User: The target is a rhodanese-related sulfurtransferase from Deinococcus.

Target sequence: MTDPASSPAAWPFGPDVTIVDIRAQELRFREPLEKLLANPVVPMSLERIEKKNHGLSGRVVVVCEVGLRSNVAAMYLRADGLDAEHLPGGARALRRDSLT

Starting antibody Fv, numbered sequentially along each chain: VH: DVQLQESGPSLVKPSQTLSLTCSVTGDSLGFYFWSWIRKFPGNRLEYMGYVLYSGSTGYNPSLKSRISITRDTSKNQYYLDLNSVTTEDTATYYCANGELAYWGQGTLVTVSA VL: DIVLTQSPATLSVTPGNSVSLSCRASQSVSRYLHWYQQKSHESPRLLIKYASERLSGIPSRFRGRGRGTRFRLSINSVETEDFGMYFCQQDYSLFPTFGGGTKLEIK

Here is the predicted structure of the unmutated complex.
């Protein structure tokens, strides 16, 4: 069970999903999602997901910076049979809520 | 701002290939998915297919092997080819981004002898 | 294919009254259900994304709700500019589909 203080209002998925972070490495290091959410975080690229070279399984939520690239990624993962969604508004929306 | 604009012939004869171009201008940051949609007389919308940034495509099974969607990244354009058209292909054709949030103005294509 | 069934096909309303439009999916689309308005001679206009999220500039009288297989679009106090066609659309699958539409017309 995640700490309520670590679950921003913009995170509707709860603690039982793995975050798939498809942002560039620079953003992942400068603005790590692990500082905002307690969920496990797996780095990945949209290209690897498109090519079915991802190794992902289970229930995942894909996150990019603004929620556009991650929508496409989630569609591909669902076509591969995963229980996948994306975060509308992306990491930017999470950071906005955490500052309030 | 992003703008999409369809261009191509407004009249095509049966058995010919319908070919349309979608030109994209403005800030297309985050566009990884381009779609063609058509609206038949009587207000029915049909999703025709897509092309991804990678070049991968997916097509509506109802169009089978008649449809081809391609792109030219150097011109920021993408293309629809629909082979062997009949009068039942008469429709207004739209291009849109993959989220279907930004649509072109649409172009009416009539298939008639 | 995920089939979206919209009802009613036509909805007649006097301006000032409220309406509710229905969209049912043949299988769950989670919250990946979007609503469009299309007026005569215009392209479709996205009103609501992800079941309930209004786009910027869309009046608050438009409200969406639902998840899974059953969705509704409510328009409180319909204005004359609201008449036209309304479509639901899903993009849960790589191959999006549209509902057959509801025509909102003046009573």
């Amino acid at each position: 069970m995640t700490d309520p203080a670590s679950s921003p209002a913009a995170w509707p998925f709860g603690p039982d999903v793995t975050i798939v972070d498809i942002r560039a490495q620079e953003l992942r290091f400068r603005e790590p999602l692990e500082k905002l959410l307690a969920n496990p975080v797996v780095p990945m690229s949209l290209e690897r997901i498109e090519k079915k070279n991802h190794g992902l399984s289970g229930r995942v939520v894909v996150v990019c910076e603004v929620g556009l690239r991650s929508n496409v990624a989630a569609m591909y993962l669902r076509a591969d049979g995963l229980d996948a969604e994306h975060l509308p508004g992306g990491a930017r929306a999470l950071r906005r809520d955490s500052l309030t | 701002d992003v703008q999409l604009q369809e261009s191509g012939p407004s009249l095509v004869k049966p058995s010919q290939t319908l070919s349309l171009t979608c030109s994209v201008t403005g800030d297309s940051l985050g566009f990884y998915f381009w779609s063609w949609i058509r609206k038949f007389p009587g207000n029915r919308l049909e999703y025709m297919g897509y092309v991804l940034y990678s070049g991968s495509t997916g097509y509506n099974p109802s169009l089978k092997s008649r449809i081809s969607i391609t792109r030219d990244t150097s011109k920021n354009q993408y293309y629809l080819d629909l082979n062997s058209v009949t009068t039942e292909d008469t429709a207004t054709y739209y291009c849109a981004n993959g989220e279907l949030a930004y649509w072109g103005q649409g172009t009416l294509v009539t298939v008639s002898a | 294919d995920i089939v979206l069934t919209q009802s009613p096909a036509t909805l007649s309303v006097t301006p000032g009254n409220s309406v509710s439009l229905s969209c049912r999916a043949s299988q769950s689309v989670s919250r990946y259900l979007h609503w469009y308005q299309q007026k005569s001679h215009e392209s479709p206009r996205l009103l609501i994304k992800y079941a309930s999220e209004r786009l910027s500039g869309i009046p608050s009288r438009f409200r969406g709700r639902g998840r899974g297989t059953r969705f509704r679009l409510s328009i409180n106090s319909v204005e004359t500019e609201d008449f036209g066609m309304y479509f639901c659309q899903q993009d849960y699958s790589l191959f999006p589909t549209f509902g057959g539409g509801t025509k909102l017309e003046i009573k």

Reply: All structures and effects described here come from computational predictions of the binding interface, not from measurements.

User: Would VH G30->Y + VL Y92->L be a gain or a loss for binding to the target?

Reply: A large predicted loss, with no reliable placement of the mutant. In the reference, the starting design, VH G30 grazes target L68, while VL Y92 in CDR-L3 lies against target R78 and hydrogen-bonds to it through its backbone. Either added bulk at VH 30 or the missing ring at VL 92 could be responsible.

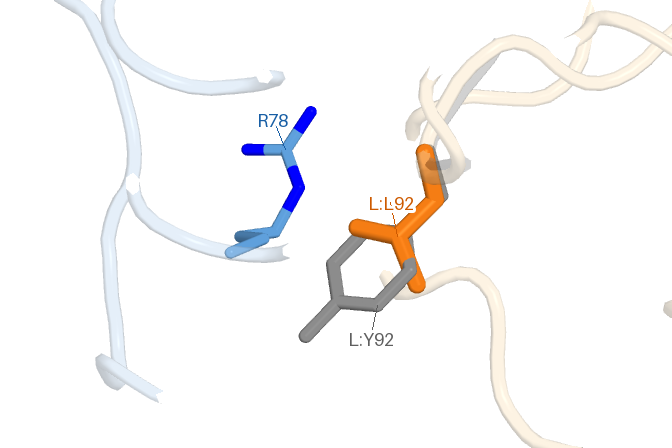
VL Y92->L beside target R78, with the old side chain gray, the new one orange and target residues blue. Here and below, any dashes link polar atoms that lie close in one sampled model; the text counts only contacts that most of the models share.

User: Tell me whether the VL R31->P mutant gains or loses affinity.

Reply: It loses much of its predicted affinity, and no convincing complex forms. VL R31 only brushes target E85, so that contact explains little. Proline may distort CDR-L1, where the neighboring VL S30 and Y32 hydrogen-bond to the target.

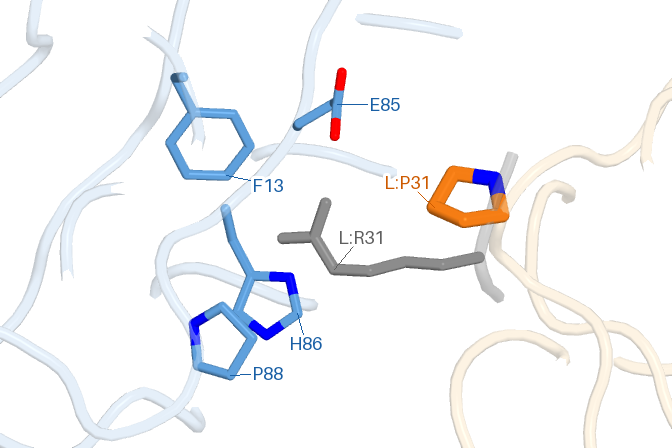
VL R31->P with target F13, E85, H86 and P88.

User: Does VL Y50->H + VL Y92->D weaken or strengthen binding?

Reply: It weakens predicted binding sharply, leaving the pose uncertain. VL Y50 in CDR-L2 normally hydrogen-bonds to target H86 and rests against H86 and P88, while VL Y92 covers target R78. Both become smaller polar residues, so lost ring surface is a plausible cause.

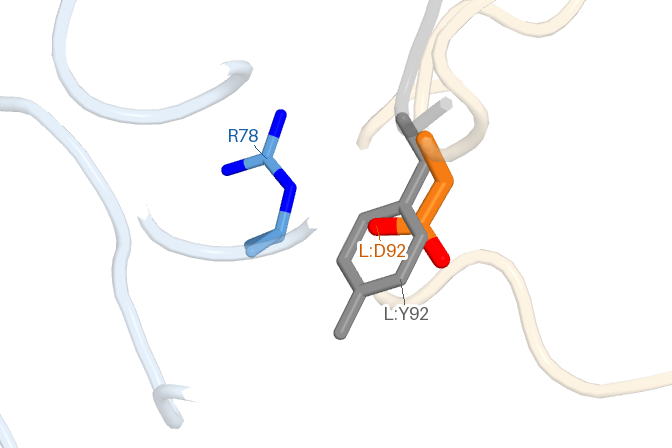
VL Y92->D overlaid on the reference pose, with target R78.

User: Would VH L52->T + VL R31->Y be a gain or a loss?

Reply: A large loss in the prediction, with no dependable pose. VH L52 in CDR-H2 sits against target Y76, and threonine offers less hydrophobic surface. Tyrosine at VL 31 removes a positive charge near target E85. The two effects cannot be separated.

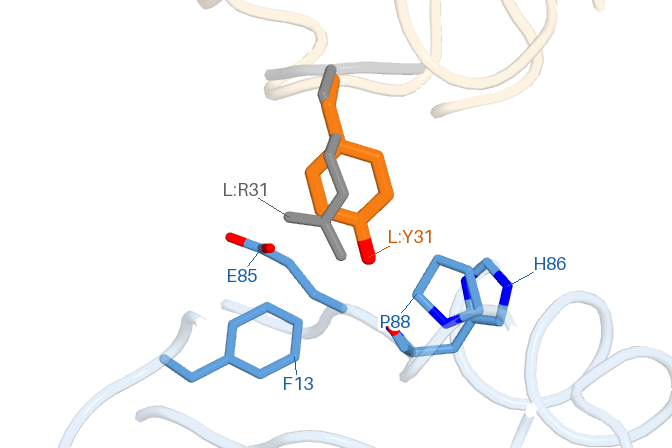
VL R31->Y with target F13, E85, H86 and P88.

User: Tell me whether VL Y32->D gains or loses affinity.

Reply: It loses heavily in predicted affinity and cannot be placed with confidence. VL Y32 lies along target strand residues E85 and H86, hydrogen-bonding to both the backbone and side chain of H86. Aspartate is probably too short to replace these contacts, and it brings a negative charge near E85.

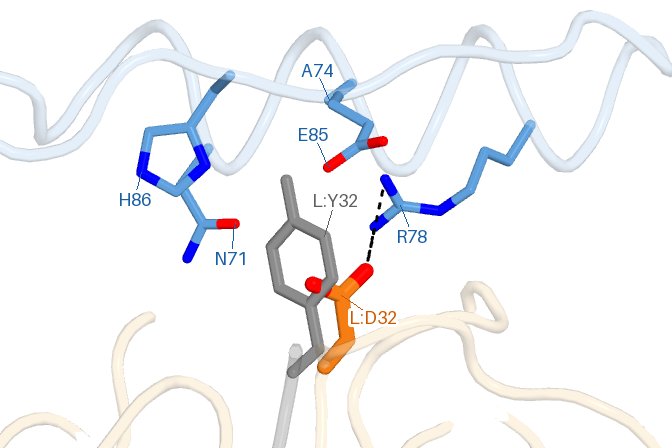
VL Y32->D with target N71, A74, R78, E85 and H86.

User: Does VH S54->G + VL Y92->K weaken or strengthen binding?

Reply: It greatly weakens modelled binding, and the pose is unresolved. Glycine lacks the hydroxyl through which VH S54 bonds to target E50. Lysine trades the ring against target R78 for a like charge. Either could contribute.

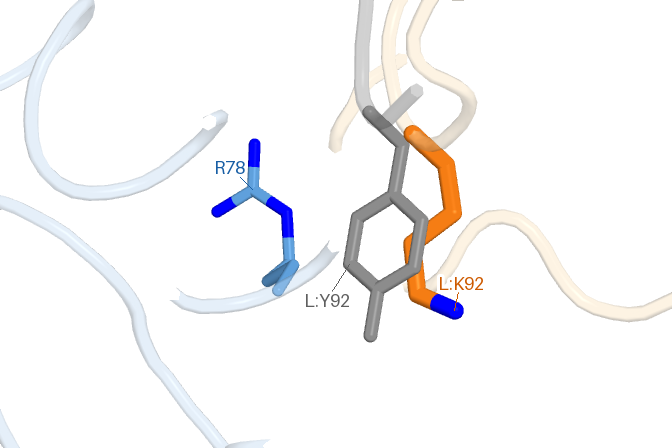
VL Y92->K overlaid on the reference pose, with target R78.

User: Would VH Y32->F + VL D91->M be a gain or a loss?

Reply: A large predicted gain, and this mutant becomes the reference. VH Y32 in CDR-H1 contacts only target R69, whereas phenylalanine settles against L68, R69 and V72. VL 91 still meets target M75, now with a nonpolar side chain, and VL L94 picks up target A79. Both mutations remove polar groups from a largely hydrophobic helix face, which probably makes it easier to bury, but neither can be credited alone.

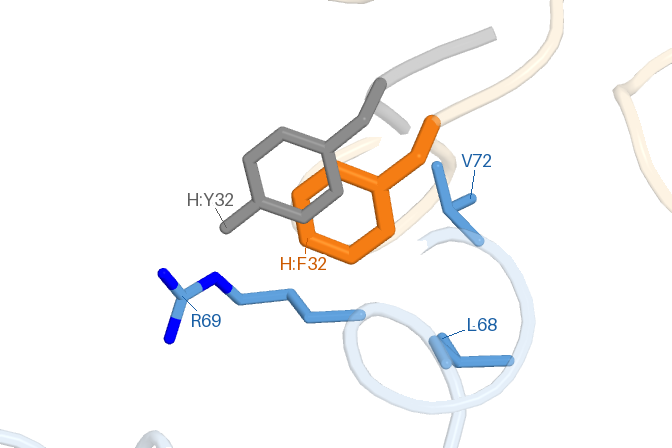
VH Y32->F with target L68, R69 and V72.

User: Tell me whether VL Y50->P + VL Y92->S gains or loses affinity.

Reply: It loses a great deal of predicted affinity, with no trustworthy pose. In this reference, VL Y50 hydrogen-bonds to target N71 and H86 and lies against H86 and P88, while VL Y92 still meets target R78. Both rings disappear, and proline may also strain CDR-L2.

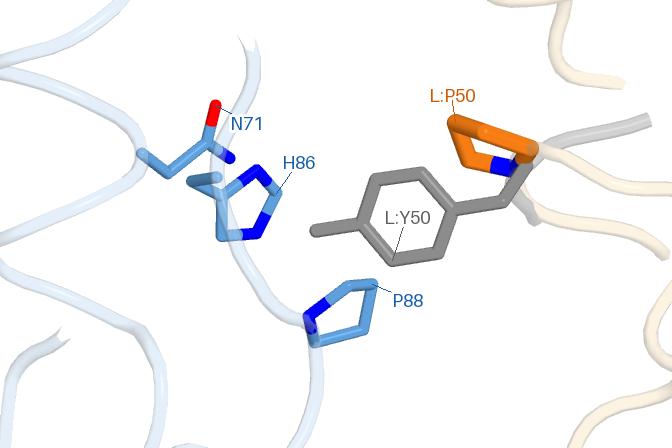
VL Y50->P overlaid on the reference pose, with target N71, H86 and P88.

User: Does VH L52->Y weaken or strengthen binding?

Reply: It weakens predicted binding severely. Leucine nestles against target V72 and Y76. Tyrosine keeps V72 but leaves Y76 for L46 and E50, and the pose shifts. The ring seems too large for this spot between target helices.

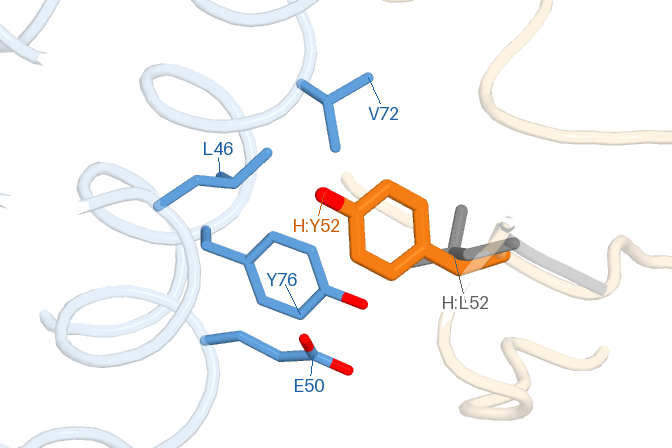
VH L52->Y with target L46, E50, V72 and Y76.

User: Would VL P96->L be a gain or a loss?

Reply: A predicted gain, so it joins the reference. The CDR-L3 proline has no consistent target contact, while leucine just reaches target M75, and VL L94 loses target A79. These small changes do not explain the gain well. Leucine may extend the hydrophobic surface around M75 or let the loop relax.

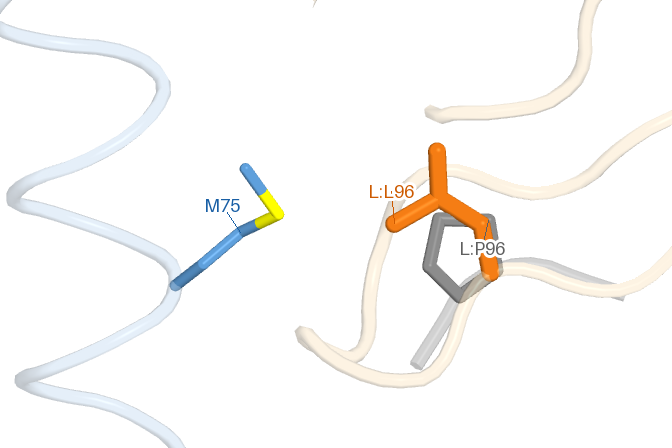
VL P96->L with target M75.

User: Tell me whether VH E99->I + VL Y32->L gains or loses affinity.

Reply: It loses predicted affinity. Isoleucine in CDR-H3 contacts target L68, as glutamate does. Leucine at VL 32 still touches target H86 but gives up the tyrosine's hydrogen bonds to it and the contacts with R78 and E85. That looks the likelier cause, although this pair does not isolate it.

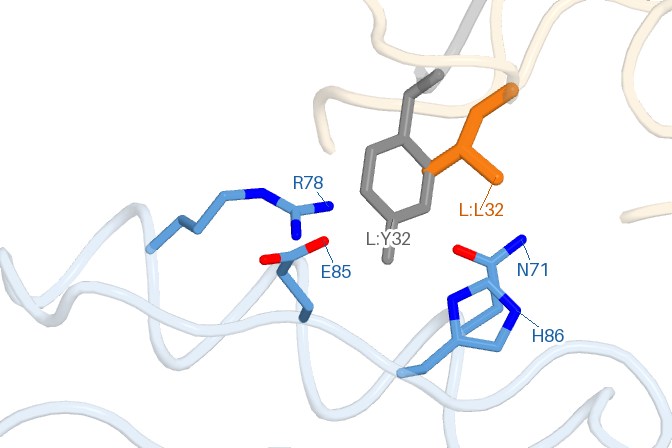
VL Y32->L with target N71, R78, E85 and H86.

User: Does VH L52->K weaken or strengthen binding?

Reply: It weakens computed binding by a wide margin. Lysine keeps the leucine's current contacts with target E50 and Y76 and adds a hydrogen bond to the E50 backbone, while VL Y32 gains target N71. However, VH S56 loses its bond to target E50, VH E99 leaves target L68, and VL Y50 leaves target P88. The long, charged side chain appears to unsettle the wider interface.

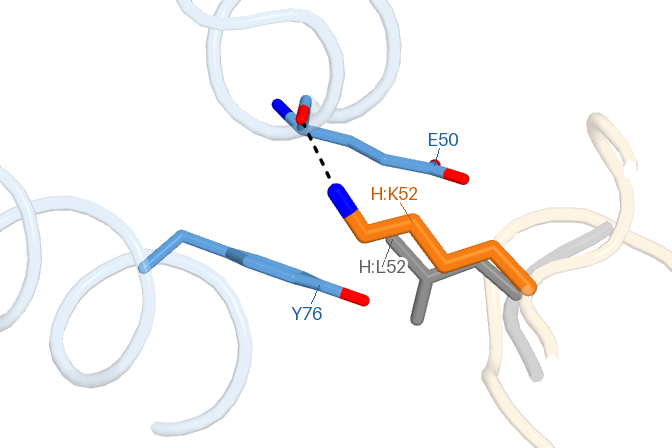
VH L52->K with target E50 and Y76, the reference binder overlaid on the mutant's pose.

User: Would VL Y50->F be a gain or a loss?

Reply: Neither one. Predicted binding is about the same, and the reference keeps tyrosine. Phenylalanine loses the hydrogen bond to target H86 but still rests against H86 and P88, suggesting that the ring matters more than its hydroxyl.

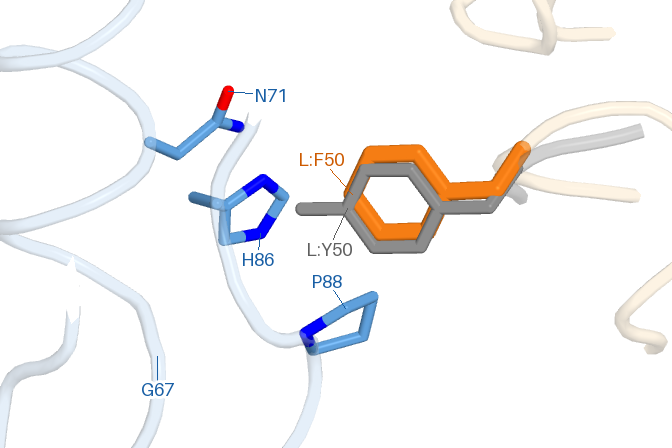
VL Y50->F with target G67, N71, H86 and P88.

User: Tell me whether VH F32->Y + VL Y92->G gains or loses affinity.

Reply: It loses substantially in predicted affinity. VH F32 now contacts target L46, R69 and V72, and tyrosine retains only R69. Glycine at VL 92 preserves the backbone hydrogen bond to target R78 but has no side chain to lie against it. Both sites lose contact surface, so both may contribute.

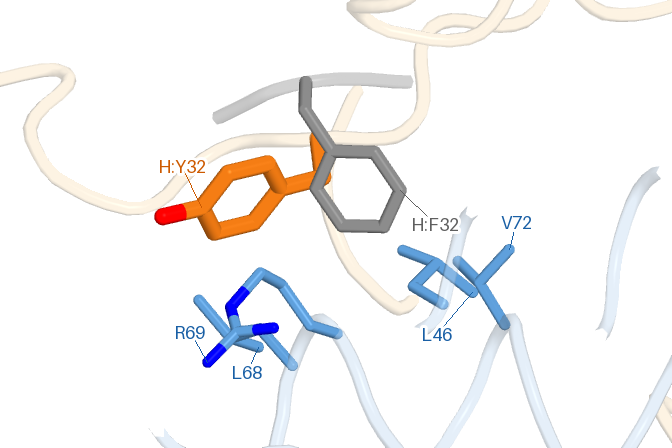
VH F32->Y with target L46, L68, R69 and V72.

User: Does VH S54->R + VH S56->W weaken or strengthen binding?

Reply: It weakens predicted binding. Both CDR-H2 serines hydrogen-bond to target E50. Arginine finds no lasting contact despite its opposite charge, and tryptophan spreads over target L46, E47 and E50 without that bond. VH L52 also loses its E50 contact. Short hydrogen-bond donors seem to suit this glutamate better than added bulk.

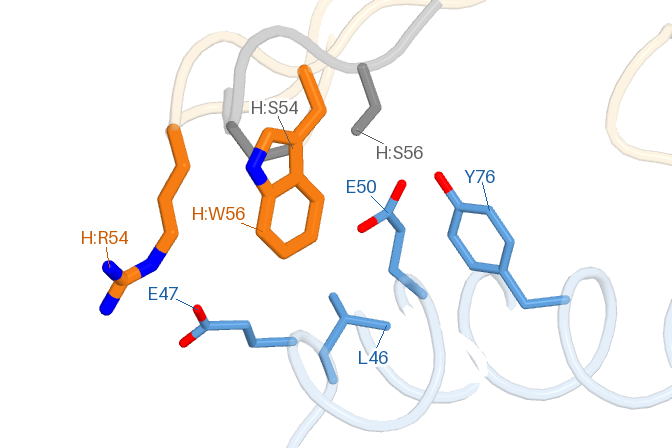
VH S54->R + VH S56->W with target L46, E47, E50 and Y76.

User: Would VH L52->V be a gain or a loss?

Reply: Neither one. Modelled binding is roughly level, and leucine stays. Valine only skims target E50 and Y76, where leucine makes fuller contact. Considering the tyrosine and lysine mutants too, a compact nonpolar fit seems more important here than extensive contact.

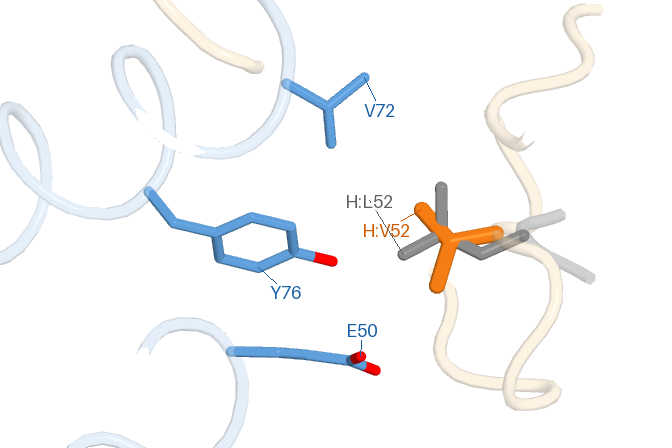
VH L52->V with target E50, V72 and Y76.

User: Tell me whether VH E99->N + VL L55->E gains or loses affinity.

Reply: It gains predicted affinity and becomes the reference. Asparagine keeps the contact with target L68 and adds a hydrogen bond to its backbone, which an amide can donate and a charged glutamate cannot. VL 55 in CDR-L2 has no persistent target contact before or after. The new bond is a plausible explanation, but an indirect effect of VL E55 remains possible.

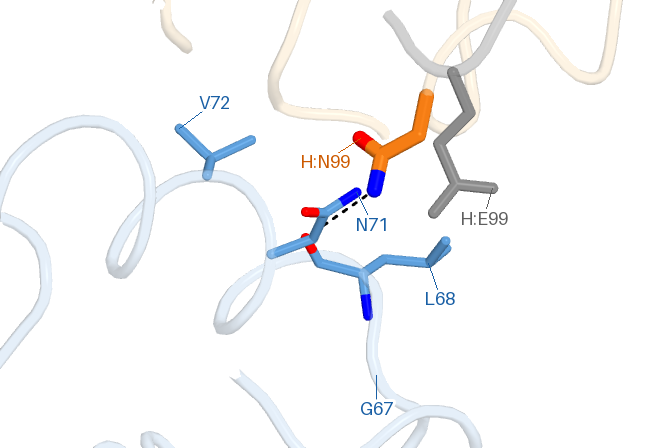
VH E99->N with target G67, L68, N71 and V72.

User: Does VL S30->D + VL E53->D weaken or strengthen binding?

Reply: It strongly weakens predicted binding, with no credible pose. VL S30 hydrogen-bonds to target E85, which aspartate would be expected to repel. VL E53 makes only glancing contact with target P88, so the first mutation is the more likely cause, though neither is tested alone.

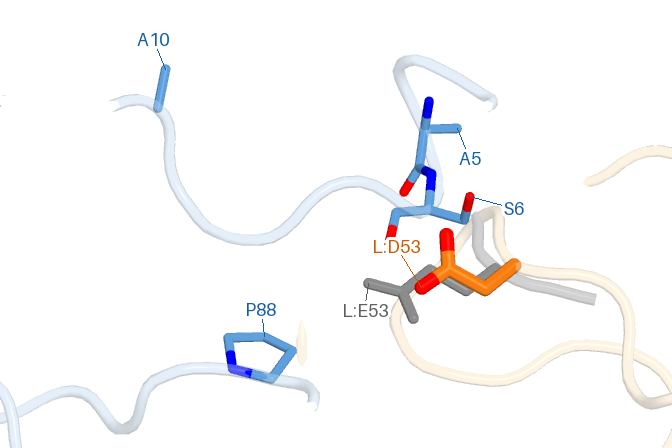
VL E53->D with target A5, S6, A10 and P88.

User: Which design is best overall, and what does this target want from a binder?

Reply: The best carries VH Y32->F + VH E99->N + VL L55->E + VL D91->M + VL P96->L. It is predicted to bind far better than the start, with a confidently modelled interface.

Final sequence: VH: DVQLQESGPSLVKPSQTLSLTCSVTGDSLGFFFWSWIRKFPGNRLEYMGYVLYSGSTGYNPSLKSRISITRDTSKNQYYLDLNSVTTEDTATYYCANGNLAYWGQGTLVTVSA VL: DIVLTQSPATLSVTPGNSVSLSCRASQSVSRYLHWYQQKSHESPRLLIKYASERESGIPSRFRGRGRGTRFRLSINSVETEDFGMYFCQQMYSLFLTFGGGTKLEIK

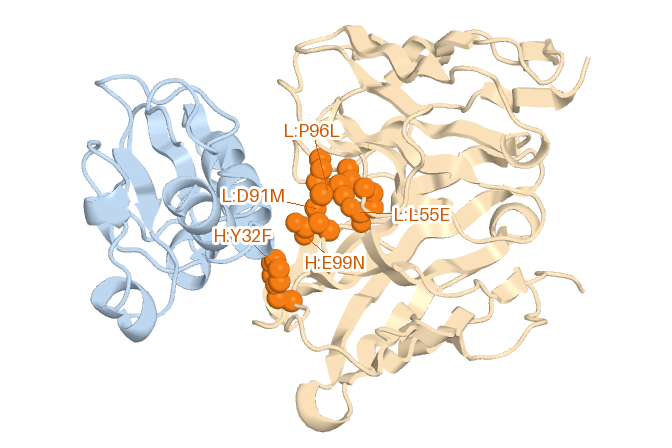
The whole final complex, with the target pale blue, the binder pale orange and side chains that differ from the start as orange spheres.

The predictions favor hydrophobic side chains over the target's helical surface. VH F32 covers target L46, L68, R69 and V72, and VH F33 meets V72 and M75. VL M91 and L94 also contact target M75, with leucine preferred to proline at VL 96. VH 52 suits a compact leucine or valine beside target Y76, which hydrogen-bonds to VH Y50.

Toward the target's strand, they favor aromatic rings: tyrosine at VL 32 against target R78, E85 and H86, and tyrosine or phenylalanine at VL 50 against H86 and P88. Tyrosine is also worth keeping at VL 92 against target R78, although every replacement there comes with a second mutation.

Polar contacts are best served by small neutral donors: VH S54 and S56 for target E50, VH N99 for the target L68 backbone, and VL S30 for target E85, which also forms a salt bridge with framework residue VL R67.

The predictions argue against tyrosine or lysine at VH 52, proline at VL 31 and aspartate at VL 32. On the less direct evidence of paired mutations, they also disfavor aspartate at VL 30, bulky replacements for the CDR-H2 serines, and removing the rings at VL 50 and 92.